# Mutating a minibinder against a fungal methyltransferase

The target was a methyltransferase from Sordariomycetes fungi, possibly a single domain of the protein. Its binding site combined part of a beta sheet with neighbouring helices and loops.

Target sequence: MSLPARSDDDTLHPDSYLSQWCKCCFEAGQNLGRPVFPTTEYNNYLAAAGFEGIVEVQCKWPTKAWPRDKHFKELGNWTRANIAGGLDGLSLDYFTRSLGWTAEETRVFCAHTRKDMENPKIHAYWPIYFVYGRKPLTAE

Starting 81-residue minibinder: SLYAMIFQPLNIIFIVDPERGELRILAEELNAFLYLAFRQAVDHMRRRGLASEREYEIMKRLAEKLRERVLSGDPILYFRV

This is the structural model for those sequences.
Amino acid sequence: MSLPARSDDDTLHPDSYLSQWCKCCFEAGQNLGRPVFPTTEYNNYLAAAGFEGIVEVQCKWPTKAWPRDKHFKELGNWTRANIAGGLDGLSLDYFTRSLGWTAEETRVFCAHTRKDMENPKIHAYWPIYFVYGRKPLTAE
Amino acid sequence: SLYAMIFQPLNIIFIVDPERGELRILAEELNAFLYLAFRQAVDHMRRRGLASEREYEIMKRLAEKLRERVLSGDPILYFRV
């Protein structure tokens, strides 16, 4: 189950390089001791620490500025810039250390992944889960 | 008040104390996702009326400092305004 990238209009295929890249990053992170905990556990953790008004929200972060909506277009521009700047470095670190890939394999894979990210016909997003709460402090 | 803001699957936790103008971040690396996440959290809390106007202005200043730190590559994940 690939968590990071989805599309609502089937323009992101599960066999695409972008989809595979997301799965590899998730698996590599888990293997390197960077597990992702369910948001429901964070609700409990926050409550136990004295936080109140705890809310969970699903956010969609577009992979690029493909949405027409101004707000989502801006998010897409930020997301694309972040990924473009870090794609090779992140993948090399994760894939060679955790998945046993060679640097050459990783660079070829990243080139394909970048083409998917730059393809304006792929309407992909990352589902991001946001949990927040407020903890009253002493003295007013 | 103290605010906690957690973003998954990114493993990002923000702890904000607006009265002290402080932001502390627990994250695996400094990158633009930190700024994007924090900005979205601040905007969301404003839209929901969960932060006072004063708290929102402080959080905006913290977000701008985070943006600058991400762009400069400085690895410090503590901010005060």

The binder's first strand paired with the target backbone from Tyr129 to Lys135, while its first helix lay across the target's Trp61, Trp78, Phe130 and Tyr132. All structures and changes in binding described here were computer predictions, with nothing measured at the bench.

1. With L2T+Q40E, the modelled interface improved over the start, making this mutant the running best. On the binder strand, Thr2 kept the backbone hydrogen bond to target Lys135 and the contact with Phe51. On the helix, Glu40 exchanged target Cys59 and Trp61 for Leu75 and a hydrogen bond to His71. Threonine suits strands, but either mutation could have been responsible.

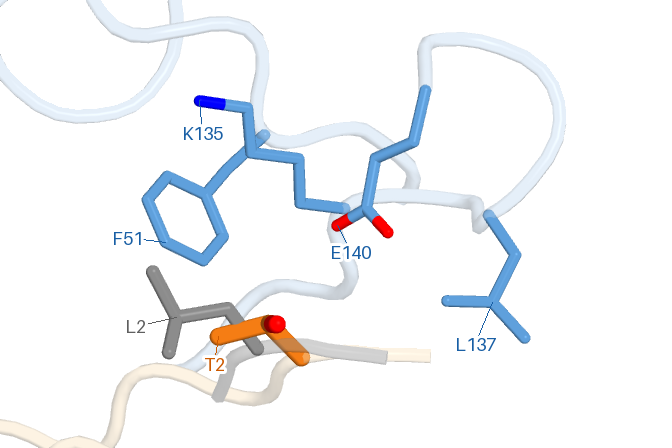
L2T near target Phe51 and Lys135, with the old side chain gray, the new one orange and target residues blue. The close-ups each come from a single predicted structure, whose polar contacts are dashed; a bond that most other predictions lack is treated as absent in the text.

2. The modelled interface deteriorated with R39M+L50H. In a binder loop, His50 added a hydrogen bond to target Tyr132, but uncharged Met39 gave up the helix's salt bridge to target Glu74. That loss may have outweighed the new bond.

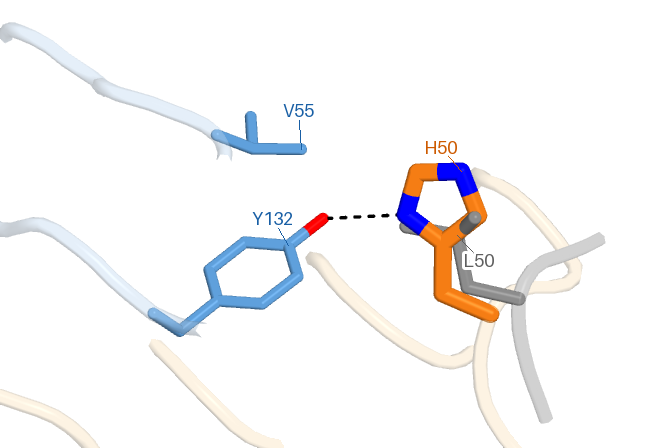
L50H beside target Val55 and Tyr132.

3. N31M+L50M, both in loops, made the modelled interface deteriorate. Binder Met50 reached beyond target Tyr132 to Gly53, Gly133 and Arg134, while Met31 lost asparagine's contact with target Asn82. Broader contact in one place did not ensure a better design.

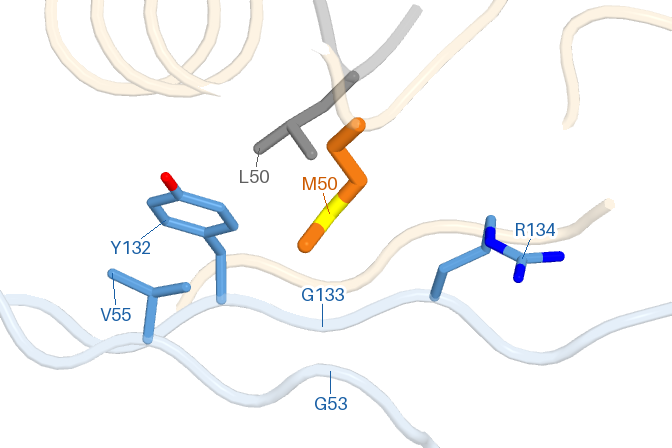
L50M with target Gly53, Tyr132 and Arg134.

4. For E40Q+H44W, the modelled interface deteriorated. Binder Gln40 regained its hydrogen bond to target Trp61 but lost the one to His71. A turn along the helix, Trp44 reached target Val55 but dropped histidine's hydrogen bond to Tyr132, which perhaps mattered more than added bulk.

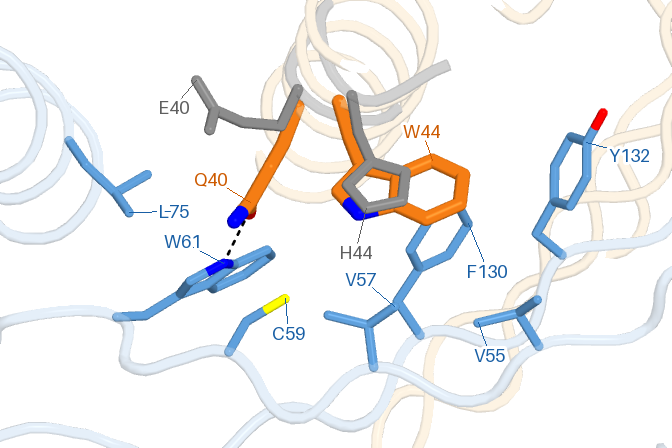
E40Q+H44W among target Val57, Trp61, Phe130 and Tyr132.

5. R39Q+L50G led to a deterioration of the modelled interface. Neutral Gln39 could not keep the binder's salt bridge to target Glu74, and Gly50 had no side chain to rest on target Tyr132. Either loss could explain the result.

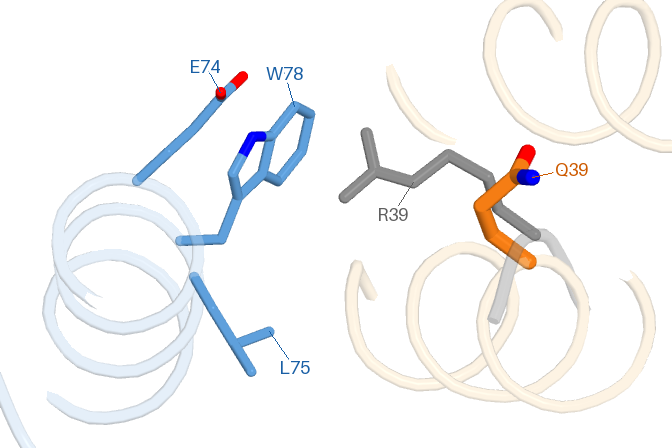
R39Q near target Glu74, Leu75 and Trp78.

6. In the L10F+Y35F mutant, the modelled interface deteriorated. Binder Phe10, in the loop after the first strand, still met target Trp61 and Ile128 but no longer Leu3, so a rigid ring may have fitted less well. On the helix, Phe35 stayed against target Trp78.

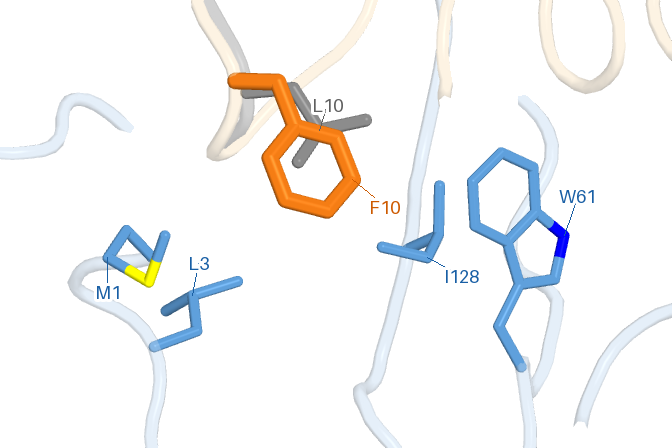
L10F with target Leu3, Trp61 and Ile128.

7. P9N+H44D improved the modelled interface, and both mutations joined the running best. Unlike proline, asparagine can donate hydrogen bonds, and binder loop residue Asn9 bonded to the target backbone at Pro127 and Tyr129 while still touching Leu3. The smaller Asp44 gave up target Phe130 but preserved the hydrogen bond to Tyr132. The loop's new bonds plausibly secured the end of the paired strand.

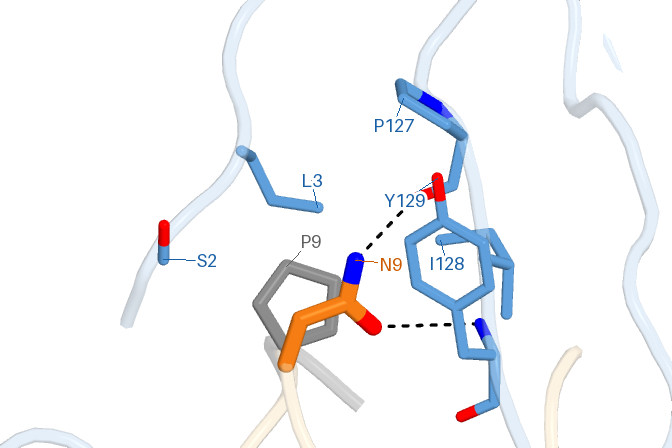
P9N beside target Leu3, Pro127 and Tyr129.

8. With A4M+F7W, the modelled interface deteriorated. Both binder strand residues grew and gained partners, Met4 reaching target Leu46 and Trp7 target Trp61. However, binder Ile6 lost its packing against target Val131, and binder Glu40 lost a hydrogen bond it had by then formed with Trp61, suggesting that the bulk disturbed nearby contacts.

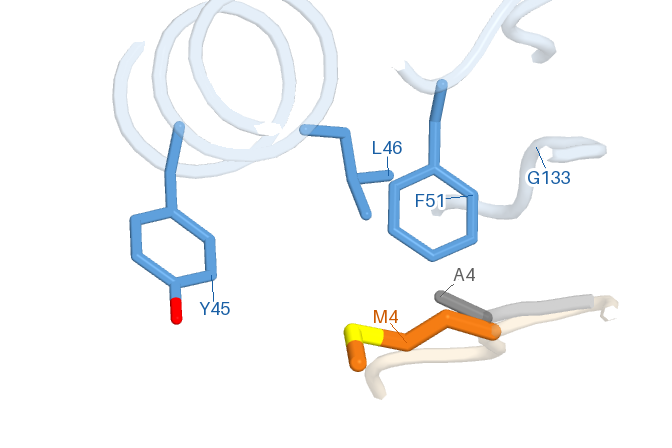
A4M near target Leu46 and Phe51.

9. The modelled interface deteriorated under F33Y+L36N, both on the first helix. Binder Tyr33 held on to target Trp61 and Asn82 but lost Leu3, Thr79 and Ile83. Asn36 kept leucine's target neighbours, Trp61, Leu75 and Trp78. Both mutations brought polar groups to a largely hydrophobic patch, where shedding water was probably costly.

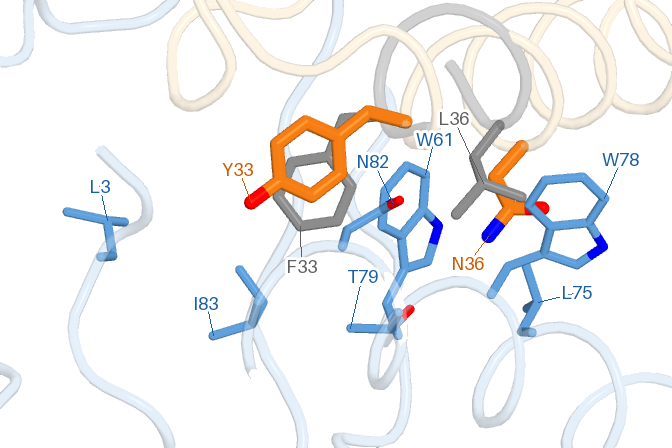
F33Y+L36N among target Trp61, Leu75, Trp78, Asn82 and Ile83.

10. A41M+L50R brought an improvement in the modelled interface and was carried into the running best. On the binder helix, Met41 spanned target Phe130 and Tyr132, where alanine had reached only Phe130; flexible methionine often fits well against aromatic rings. Arg50 traded contact with target Tyr132 for a hydrogen bond to the backbone of Gly53. Their contributions could not be separated here.

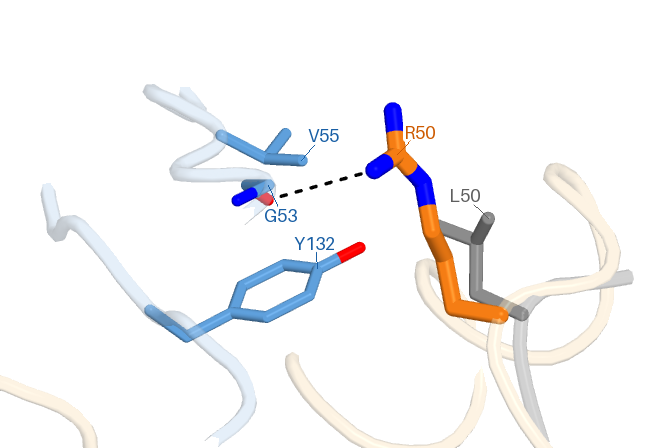
L50R with target Gly53, Val55 and Tyr132.

11. After E28W+Y35F, the modelled interface deteriorated. Trp28 removed a binder loop's salt bridge to target Arg34 and found no lasting partner, while Phe35 still lay on target Trp78. The salt bridge was the visible loss, although both mutants containing Y35F fared worse, so the hydroxyl may also have mattered.

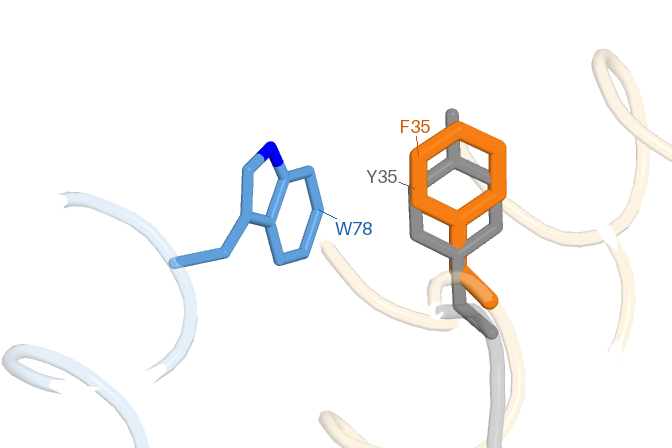
Y35F beside target Trp78.

12. F33M+R50I left the modelled interface essentially unchanged, and the running best stood. Binder Met33 kept target Trp61 and Asn82 but lost Thr79 and Ile83, while Ile50 swapped the bond to target Gly53 for contact with Tyr132. Neither the ring nor the arginine appeared indispensable, though opposing effects could have cancelled.

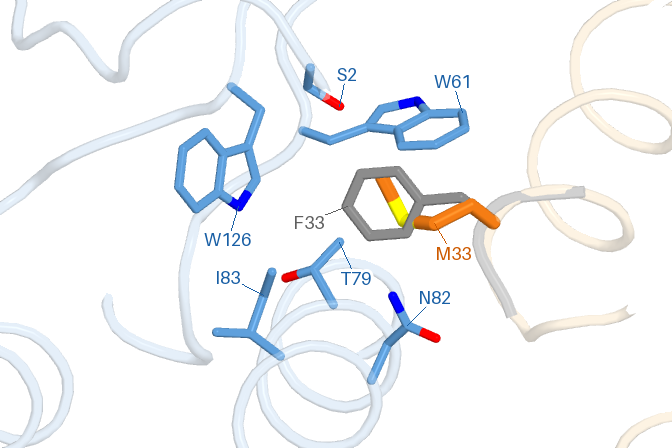
F33M near target Trp61, Thr79, Asn82 and Ile83.

13. With E28V+F33Y, the modelled interface deteriorated sharply. Binder Val28 forfeited the salt bridge to target Arg34, and Tyr33 lost target Ile83. Backbone hydrogen bonds also vanished, from binder Gln8 to target Tyr42 and Tyr129 and from binder Ala32 to target Asn82. This wider disruption may explain the size of the drop.

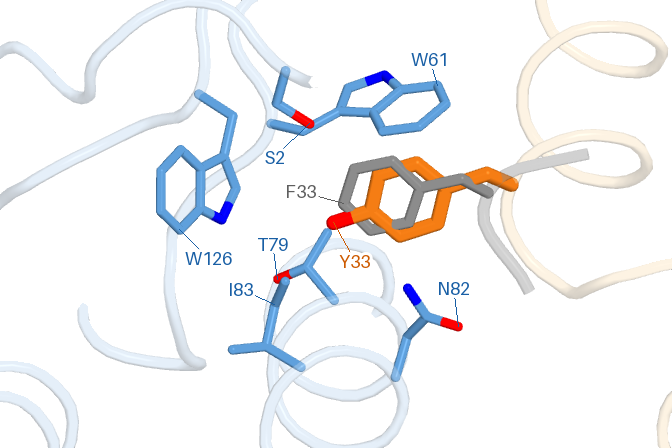
F33Y with target Trp61, Thr79, Asn82 and Ile83.

14. Y3Q+N9D caused the modelled interface to deteriorate. On the binder strand, Gln3 still rested against target Arg134. Asp9 lost asparagine's backbone hydrogen bond to target Tyr42 and engaged the target's first residues, bonding to the backbone of Leu3. Chain ends are often mobile, so this may have been a poorer anchor.

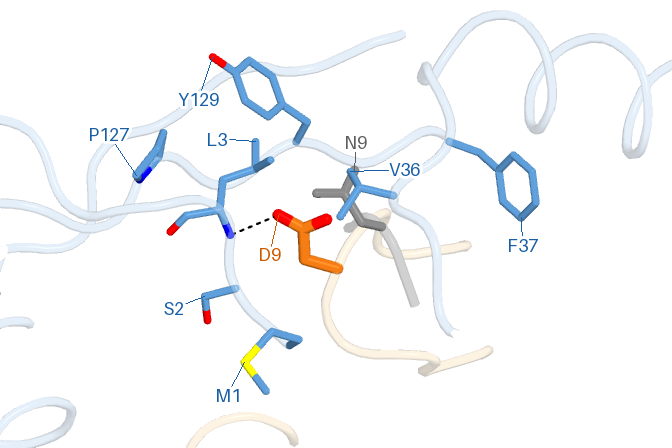
N9D beside target Met1, Ser2 and Leu3.

15. The modelled interface deteriorated with E28Q+M41V. Binder Gln28 resembled glutamate in shape but lacked the charge to pair with target Arg34. Val41 still touched target Phe130 and Tyr132, so the salt bridge was again a likely factor, though valine also suits helices less well than methionine.

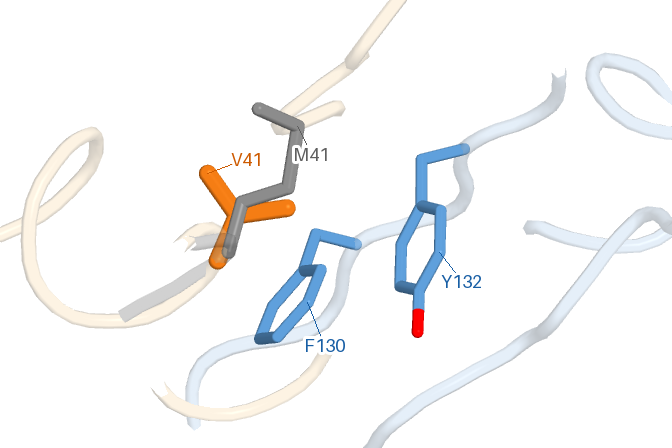
M41V near target Phe130 and Tyr132.

16. For T2L+R67K, the modelled interface held about steady, and neither mutation was kept. Binder Leu2 matched threonine's contacts with target Phe51 and Lys135, and Lys67, on the second helix, lay against target Trp78 as arginine had. This hinted that Q40E had mattered more in the first mutant, without proving it.

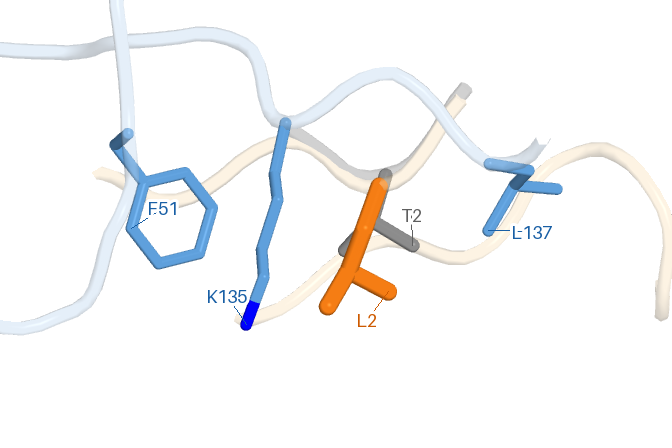
T2L with target Phe51, Lys135 and Leu137.

17. I6E+E40Q produced a large deterioration in the modelled interface. On the binder strand, Glu6 retained the backbone hydrogen bond to target Val131 but lost all of isoleucine's packing against Tyr42, Tyr45, Leu46 and Val131. Binder Gln40 kept glutamate's contacts, leaving the charge introduced at a hydrophobic site as the likelier cause.

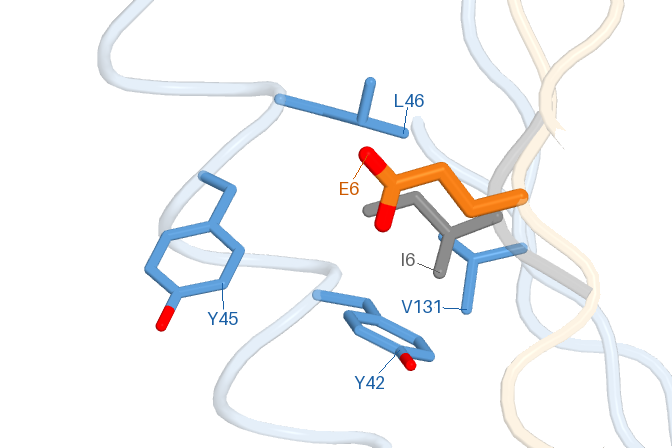
I6E among target Tyr42, Tyr45, Leu46 and Val131.

The best design overall carried L2T+P9N+Q40E+A41M+H44D+L50R. Its modelled interface was greatly improved over the start and was predicted with confidence.

Final sequence: STYAMIFQNLNIIFIVDPERGELRILAEELNAFLYLAFREMVDDMRRRGRASEREYEIMKRLAEKLRERVLSGDPILYFRV

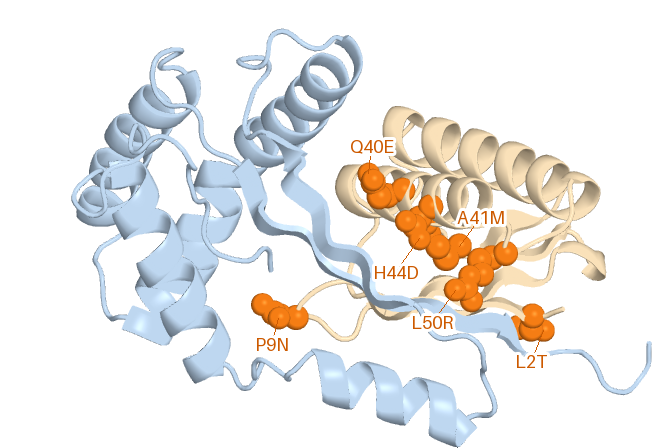
The final complex, with the target pale blue, the binder pale orange and side chains that differ from the start as orange spheres.

For this target, the predictions favored a binder strand paired along target Tyr129 to Lys135, with hydrophobic binder Ile6 set against target Tyr42, Tyr45 and Leu46. Asparagine appeared to suit binder position 9, just beyond the strand. On the binder helix, they favored nonpolar side chains at 33 and 36 near target Trp61, and methionine at 41 over target Phe130 and Tyr132. The preferred designs surrounded this core with polar links: binder Glu28 to target Arg34, binder Arg39 to target Glu74, binder Glu40 to target Trp61, and binder Asp44 to target Tyr132.

Binder positions 2 and 67 seemed tolerant, and position 50 gave no simple rule. Because mutations came in pairs, each preference remained an inference, but the predictions argued against a charge at binder position 6, polar groups at 33 and 36, extra bulk at 4 and 7 together, and the loss of either salt bridge.